Q: The target is a DNA-binding protein from Acidobacteriota, possibly a single domain of it: MLVENLTFERHYRIGELAKMWGLGRETLRKLVKDDPGVIKIRLGKKKAHTIYSVPESAAHRIHTRLLNAA

The starting minibinder is: SEAAKKARKAAYKARAKAQYEQQKELIEALGGGEPPPPPEDPDDMTNLQMLAMMEEILNSPEDIDEEVGKSLAENAPVILQMVLLDLAEQNS

The predicted pose of the binder on its target:
Amino acid sequence: MLVENLTFERHYRIGELAKMWGLGRETLRKLVKDDPGVIKIRLGKKKAHTIYSVPESAAHRIHTRLLNAA
Amino acid sequence: SEAAKKARKAAYKARAKAQYEQQKELIEALGGGEPPPPPEDPDDMTNLQMLAMMEEILNSPEDIDEEVGKSLAENAPVILQMVLLDLAEQNS
């Protein structure tokens, strides 16, 4: 658990990334849920009630994976 | 899935509506203007809106189990830091 990158990094909501990358929100949720740098915030007892906060370093890593998979 | 998306939005809408009505009453009693309405999709919440919702959930014991409580406690400082960064950007 390293907080140093989180202290001064910009974080993105899934909605922001969807607009930036032209992807569906549910597609993005699948991509971010397994990334170790992504913050998962539970808003309810069911796992479906999870909101993600994606630091810029994680966004870059995920975006690079998408580009290499194309 | 479509079911997971629907469940997520329904839970969010109920909580956002309650939070908005509470904030509206307080602000109106103090003579302020009407606060902005919450976004329709929880994936569009601002950091401040997210922090406020986390606080409201912590005050709703019927919605908390061990995993939710741990998640909120671990991540509240991160969201607070993002609110502070947003405020710093306003001043630049």
């Amino acid at each position: 658990m390293l907080v140093e990158n989180l202290t001064f990094e910009r974080h993105y909501r899934i909605g922001e990334l969807a607009k930036m990358w032209g992807l569906g929100r549910e597609t993005l949720r699948k991509l971010v849920k397994d990334d170790p740098g992504v913050i998962k915030i539970r808003l309810g007892k069911k796992k479906a009630h999870t909101i993600y906060s994606v630091p810029e370093s994680a966004a870059h890593r995920i975006h690079t994976r998408l580009l290499n998979a194309a | 899935s479509e079911a997971a998306k629907k469940a997520r939005k329904a839970a969010y809408k109920a909580r956002a509506k309650a939070q908005y009505e509470q904030q509206k009453e307080l602000i109106e009693a103090l003579g302020g203007g009407e606060p902005p309405p919450p976004p329709e999709d929880p994936d569009d919440m601002t950091n401040l809106q997210m922090l406020a919702m986390m606080e409201e959930i912590l005050n709703s014991p019927e919605d908390i189990d061990e995993e939710v409580g741990k998640s909120l406690a671990e991540n509240a400082p991160v969201i607070l830091q993002m609110v502070l960064l947003d405020l710093a950007e306003q001043n630049s």

A: All structures and binding effects here are computed, and only experiments could confirm them.

Q: What do the binder replacements M50Y, E62A, E67D and L85M do?

A: Computed binding goes down. Originally, binder M50 packs against target L43 and I51, E62 makes a backbone hydrogen bond to target K45, and E67 forms a salt bridge with target R42. Tyrosine is bulkier and aspartate has less reach, but the variant has no reliable placement to show whether either matters.

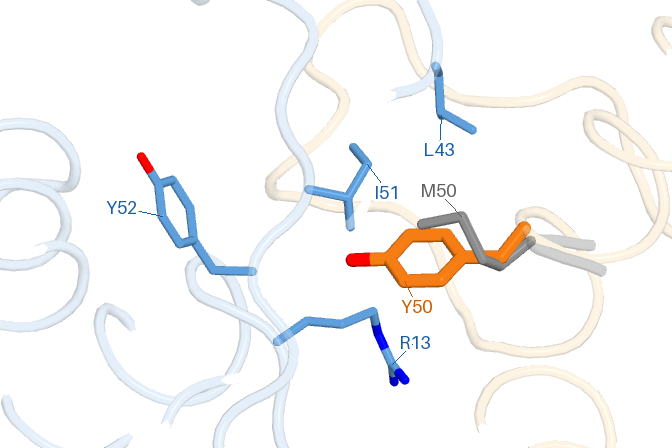
M50Y near target R13, L43 and I51, with the old side chain gray, the new one orange and target residues blue. These views use one predicted model apiece and draw its polar contacts as dashes; the description keeps to bonds found in a majority of the models.

Q: What about R8L with I57F?

A: The pair comes out far behind in the prediction, with no dependable binding position. Binder R8, in the first helix, has a salt bridge to target E26 that leucine cannot make. Phenylalanine may also crowd target L43, where binder I57 rests.

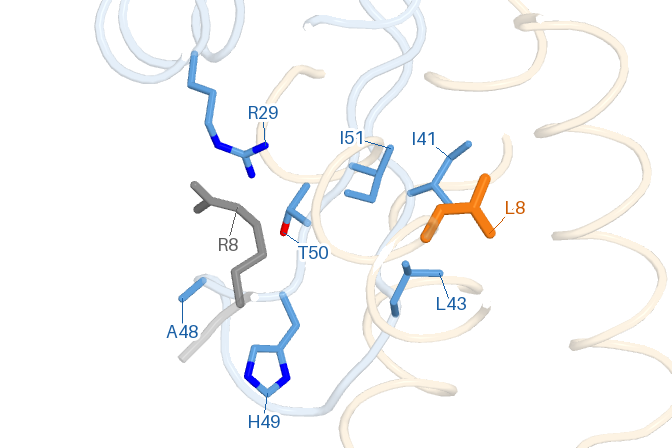
R8L, overlaid on the earlier pose, near target R29, A48 and H49.

Q: And R8I, A11T and M82I?

A: This is a much poorer predicted binder, and its position is uncertain. Besides removing R8's charge, it puts branched side chains where binder A11 meets target H49 and binder M82 meets target H11, which may spoil the fit.

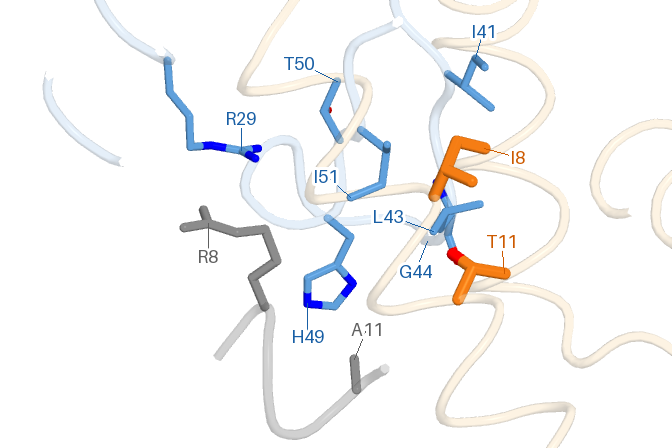
R8I and A11T, overlaid on the earlier pose, near target R29, H49 and I51.

Q: How do M45E, V68H and Q81I fare?

A: Computed binding drops sharply, and no trustworthy pose emerges. Binder M45 and Q81 only graze the target, whereas V68, in the third helix, nestles against target R42 and G44. A larger, more polar histidine may not suit that spot.

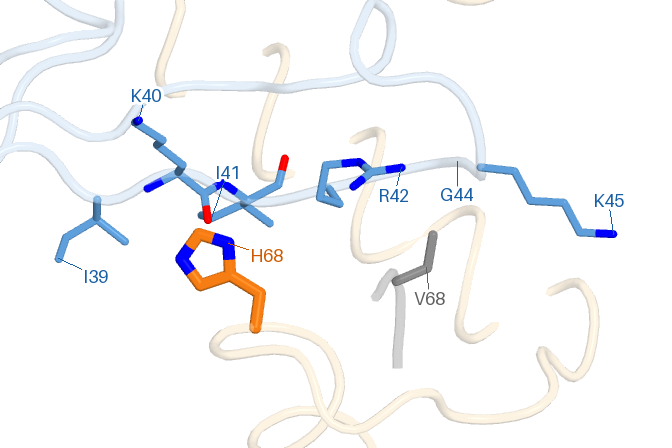
V68H, overlaid on the earlier pose, near target R42, G44 and K45.

Q: What happens with R8K, N47E and D63E?

A: They are predicted to be harmful. Lysine keeps R8's charge and glutamate keeps D63's, while N47E alters the binder's hydrogen-bond partner for target R13. Glutamate could in principle pair with that arginine, but with the placement unresolved, the cause stays open.

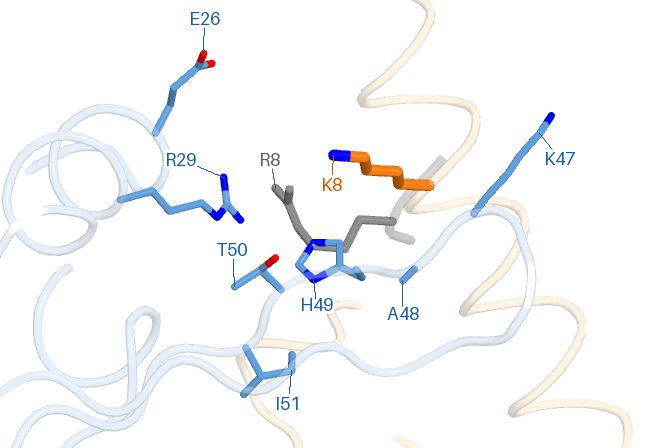
R8K near target E26, R29 and A48.

Q: What of R8Y, N75D and I79M?

A: The set is computed to be strongly unfavorable, with no settled pose. Binder N75 lies against target I39 and I41 and hydrogen-bonds to the backbone of target K40; binder I79 also covers I41. Aspartate cannot donate that bond and brings charge to a greasy strand, a possible cost alongside losing R8.

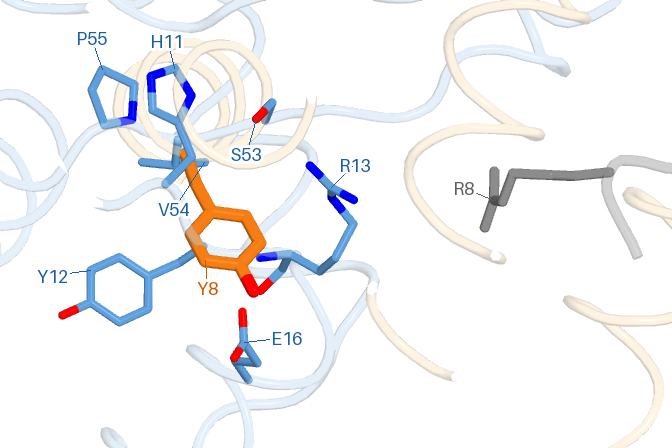
R8Y, overlaid on the earlier pose, with target H11, Y12 and R13.

Q: Where do R8A, D44F, M45L and T46I lead?

A: Far behind in the prediction, without a credible docking position. The replacements remove the partners for two salt bridges, binder R8 to target E26 and binder loop residue D44 to target R25. Hydrophobic side chains probably cannot compensate on this charged surface.

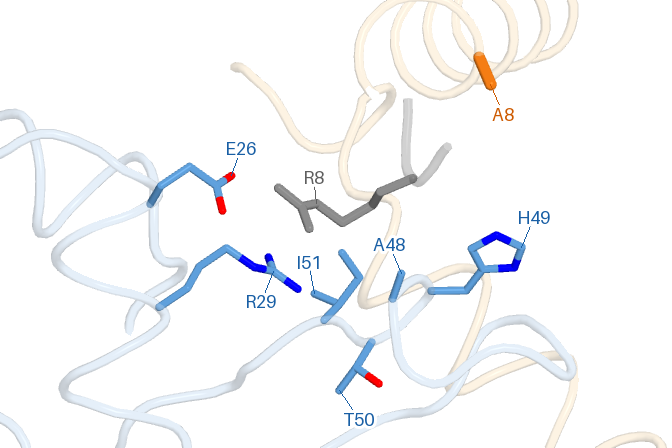
R8A, overlaid on the earlier pose, near target E26, R29 and A48.

Q: What about M50L with E67H?

A: Computed binding goes up greatly, and this replaces the starting design as the running best. In the second helix, binder L50 keeps target L43 but lets go of I51, while binder H67 only brushes target R42, losing the salt bridge. Binder R8 gains a hydrogen bond to the backbone of target A48 and packs on H49, and binder V68 moves from target R42 to K45. Leucine, less flexible than methionine, may seat the helix better, though neither replacement is tested alone.

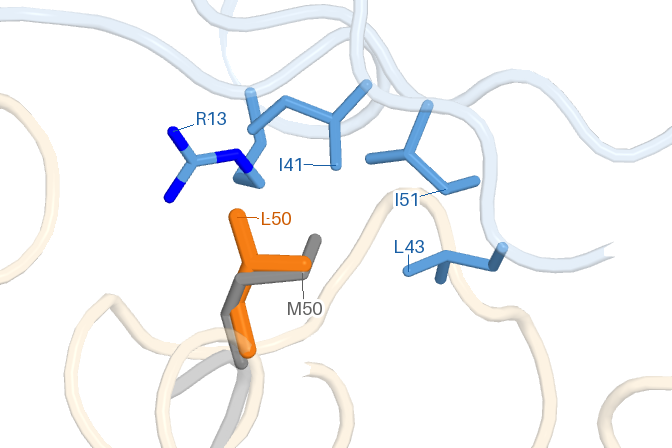
M50L near target I41, L43 and I51.

Q: Building on that, what do E62D, G69L and V78I do?

A: They make a poorer predicted binder. Binder residue 62 loses its backbone hydrogen bond to target K45, and binder R8 loses its bond to target A48. Binder L69 finds no lasting partner, and I78, like valine, just skims target H11 and I39. Added packing elsewhere apparently does not offset the losses.

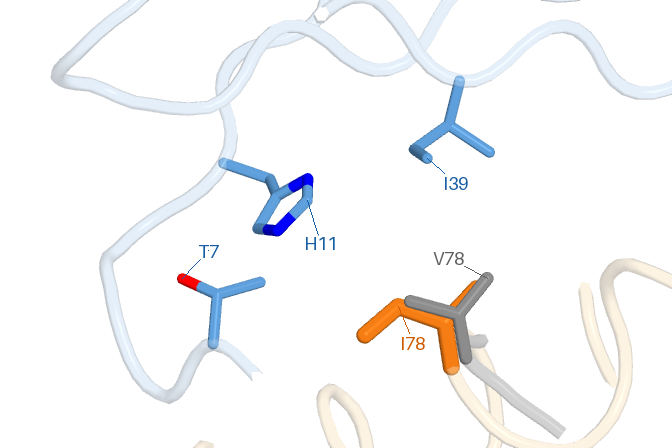
V78I near target T7, H11 and I39.

Q: And N75R with E89S?

A: The pair is predicted to be harmless but no help, so the running best stands. Binder R75 preserves asparagine's contacts, including the hydrogen bond to target K40's backbone, and reaches target L2. Position 89 stays off the interface. Binder R8 leaves target E26 and R29, suggesting that those contacts are dispensable here.

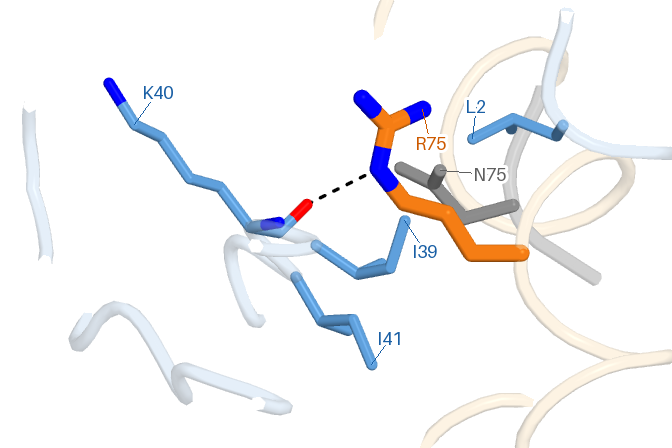
N75R near target L2, I39, K40 and I41.

Q: How about L50V, S71E, L85F and E89L?

A: Computed binding falls. The shorter binder V50 no longer reaches target L43, and E71 gives up serine's hydrogen bonds to the backbone of target K40 and R42. Binder F85 adds target R10 to its contact with F8, and L89 grazes R10, but these gains seem too small to compensate.

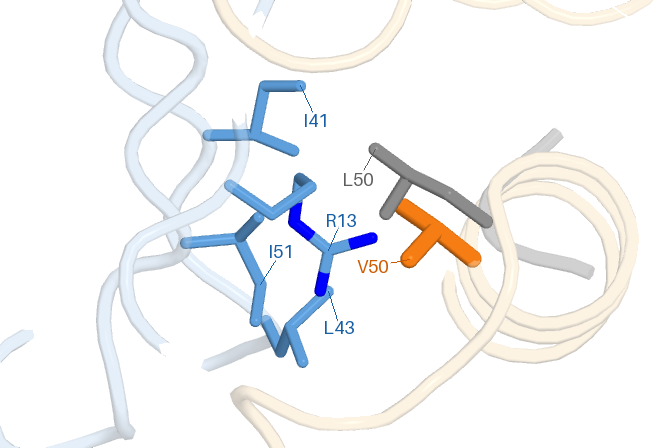
L50V near target R13, L43 and I51.

Q: What comes of M53E, I64A, D65P and H67E?

A: This design comes out ahead in the prediction and becomes the running best. The restored binder E67 regains its salt bridge with target R42 and packs on A48. Binder E53 lies against target L43, while A64 and P65 stay by target K45. As the binder shifts, its P42, M45 and I57 gain packing on target H49, I51 and G44 respectively, and its R8 leaves target E26 and R29. Charge pairing and a stiffer proline loop may both contribute.

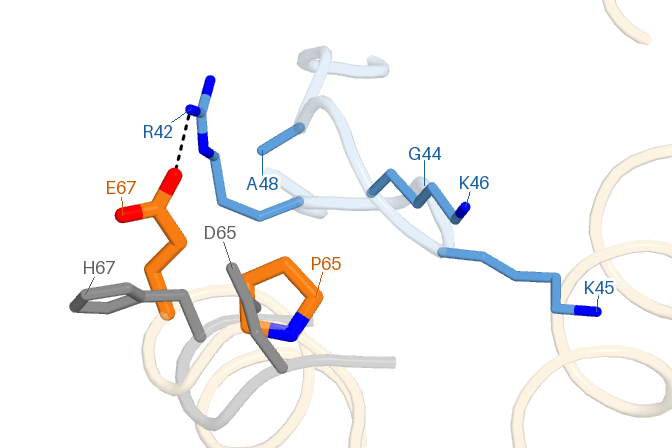
D65P and H67E near target R42, K45 and A48.

Q: From there, what do R15M, T46A, E67K and L72I do?

A: They are predicted to be very harmful, leaving no clear pose. Lysine at binder position 67 would face target R42 with a like charge, and isoleucine reshapes binder L72's contact with target L43. Either could matter; binder R15 and T46 have little or no contact to lose.

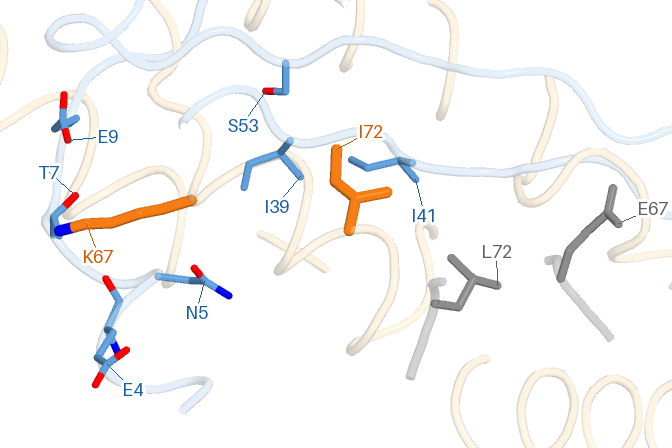
E67K and L72I, overlaid on the earlier pose, with target I39, I41 and S53.

Q: What about Q19F, L50F, N75V and P77I?

A: The result is a far poorer predicted binder that cannot be placed reliably. Binder L50 fits against target I41 and L43, where an aromatic ring may be too bulky, as tyrosine may be in the first round. Valine also removes binder N75's polar group beside target I41.

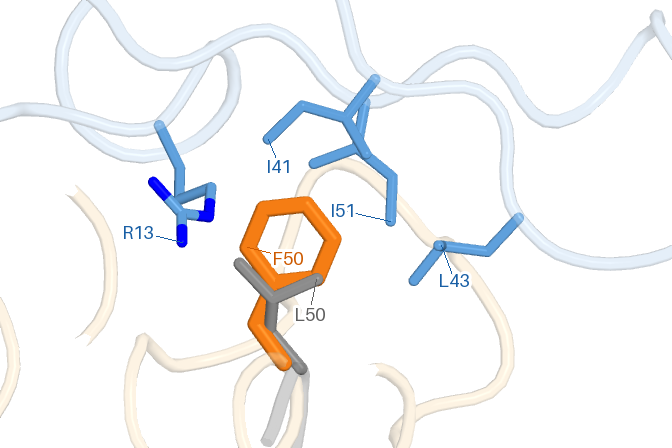
L50F near target I41, L43 and I51.

Q: And T46D, E53T, P65L and L85Y?

A: Computed binding falls steeply, and the arrangement is unresolved. Binder E53, P65 and L85 pack on target L43, K45 and F8 respectively. Threonine is less suited to a helix and leucine loosens the loop, but the effects cannot be separated.

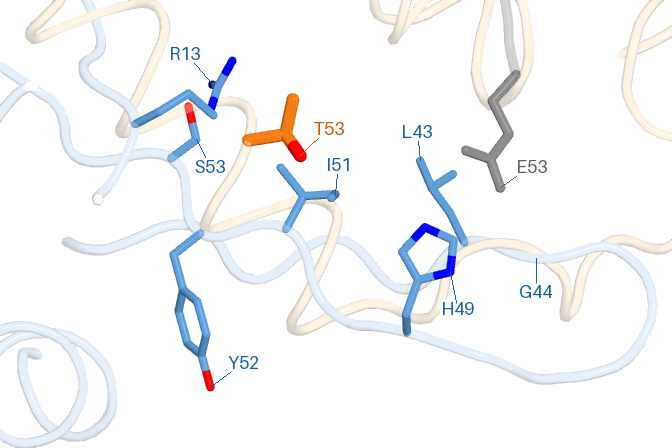
E53T, overlaid on the earlier pose, near target L43, G44 and I51.

Q: How do D44E, E53D, S71N and E74A turn out?

A: They are computed to be highly unfavorable, with no dependable pose. Binder D44 pairs with target R25, E53 rests on target L43, and S71 hydrogen-bonds to target R42's backbone. All three stay polar but change length, so exact reach may matter.

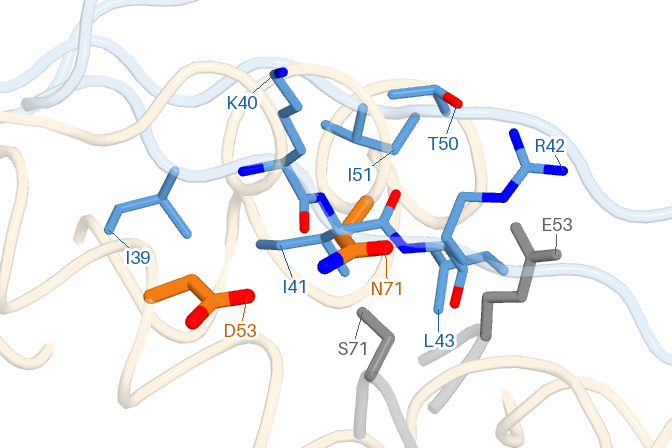
E53D and S71N, overlaid on the earlier pose, near target K40, R42 and L43.

Q: What do P36G, E56A and E62D do?

A: Computed binding goes up, making this the running best. The contacts don't explain why: binder G36 has no lasting partner, A56 and D62 draw back from target K45 and K46, and P65 leaves K45. E62D also appears in the ninth round's losing set, so its own effect is unclear.

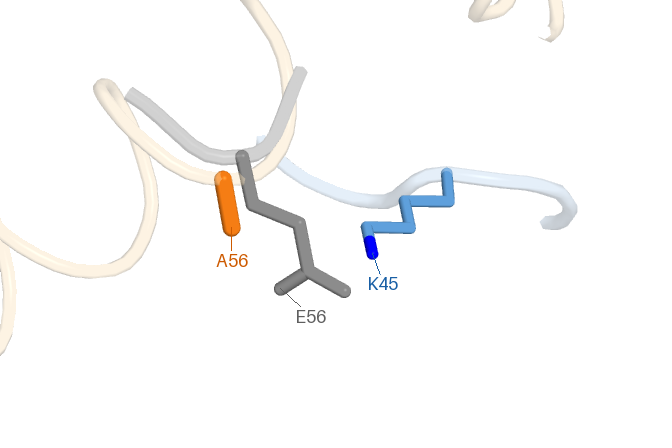
E56A near target K45.

Q: What about E34K with V78I?

A: The pair comes out behind in the prediction. Binder K34 stays off the target, and I78 merely brushes target H11 instead of L6 and I39. The cost may be indirect: despite new packing elsewhere, binder E67 loses target R42 and A48, and binder P42 loses target H49.

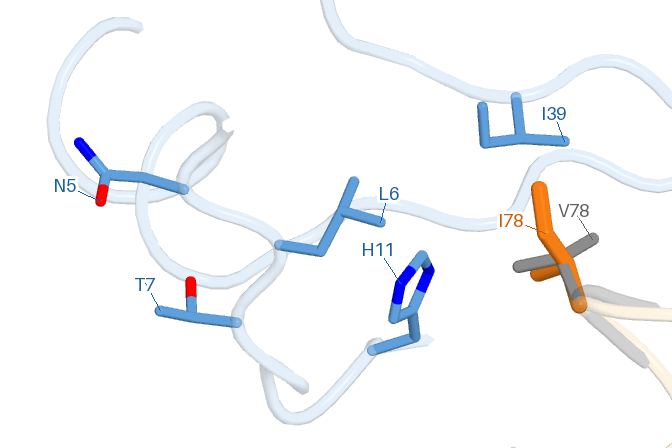
V78I near target L6, H11 and I39.

Q: And P65D with Q81V?

A: These are predicted to be severely harmful. Binder P65 packs on target K46, but aspartate makes no lasting contact despite its complementary charge. Binder V81 loses glutamine's faint touch on target T7. Binder E67 and V68 both leave target A48, so proline may help position the start of the third helix.

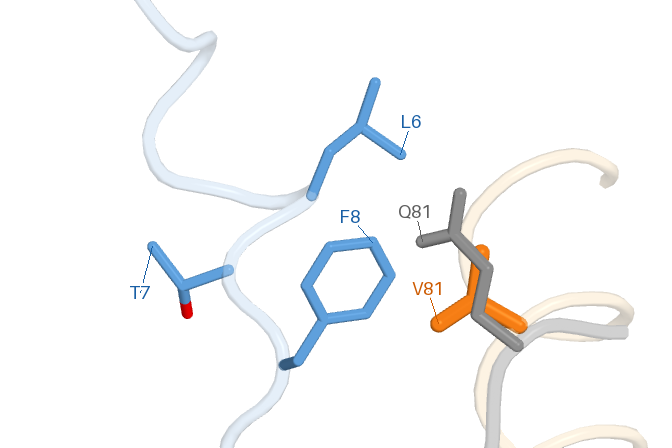
Q81V near target L6, T7 and F8.

Q: Which design is best overall?

A: The one from round seventeen, a far better predicted binder than the start, with a confidently modelled interface. It carries P36G, M50L, M53E, E56A, E62D, I64A and D65P, with E67 restored: SEAAKKARKAAYKARAKAQYEQQKELIEALGGGEPGPPPEDPDDMTNLQLLAEMEAILNSPDDAPEEVGKSLAENAPVILQMVLLDLAEQNS

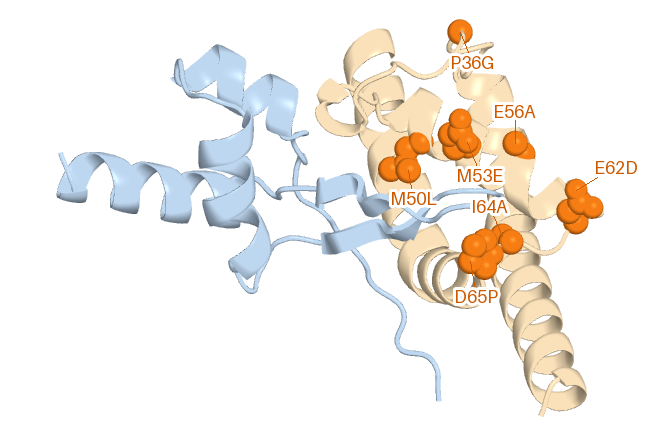
The final complex, with the target pale blue, the binder pale orange and side chains that differ from the start as orange spheres.

Q: What does this target want from a binder?

A: The predictions favor hydrophobic cover for target I41 and L43, supplied by binder L50, V68, L72 and I79, with binder M82 and L85 extending onto target H11 and F8. They also favor acidic partners for the target's arginines: binder D41 and D44 for R25, D43 for R29, and E67 for R42, although histidine at 67 is tolerated. Binder N47 hydrogen-bonds to target R13, and the small S71 reaches target R42's backbone. Position 75 accepts asparagine or arginine, and proline appears to suit 65.

The predictions argue against aromatic or smaller residues at binder position 50, longer ones at 71, lysine at 67, and replacing D44 or P65. Every variant replacing R8 in the starting design also falls behind, though R8 ends up outside the main interface. Because replacements always come in groups, these preferences for individual positions remain inferences.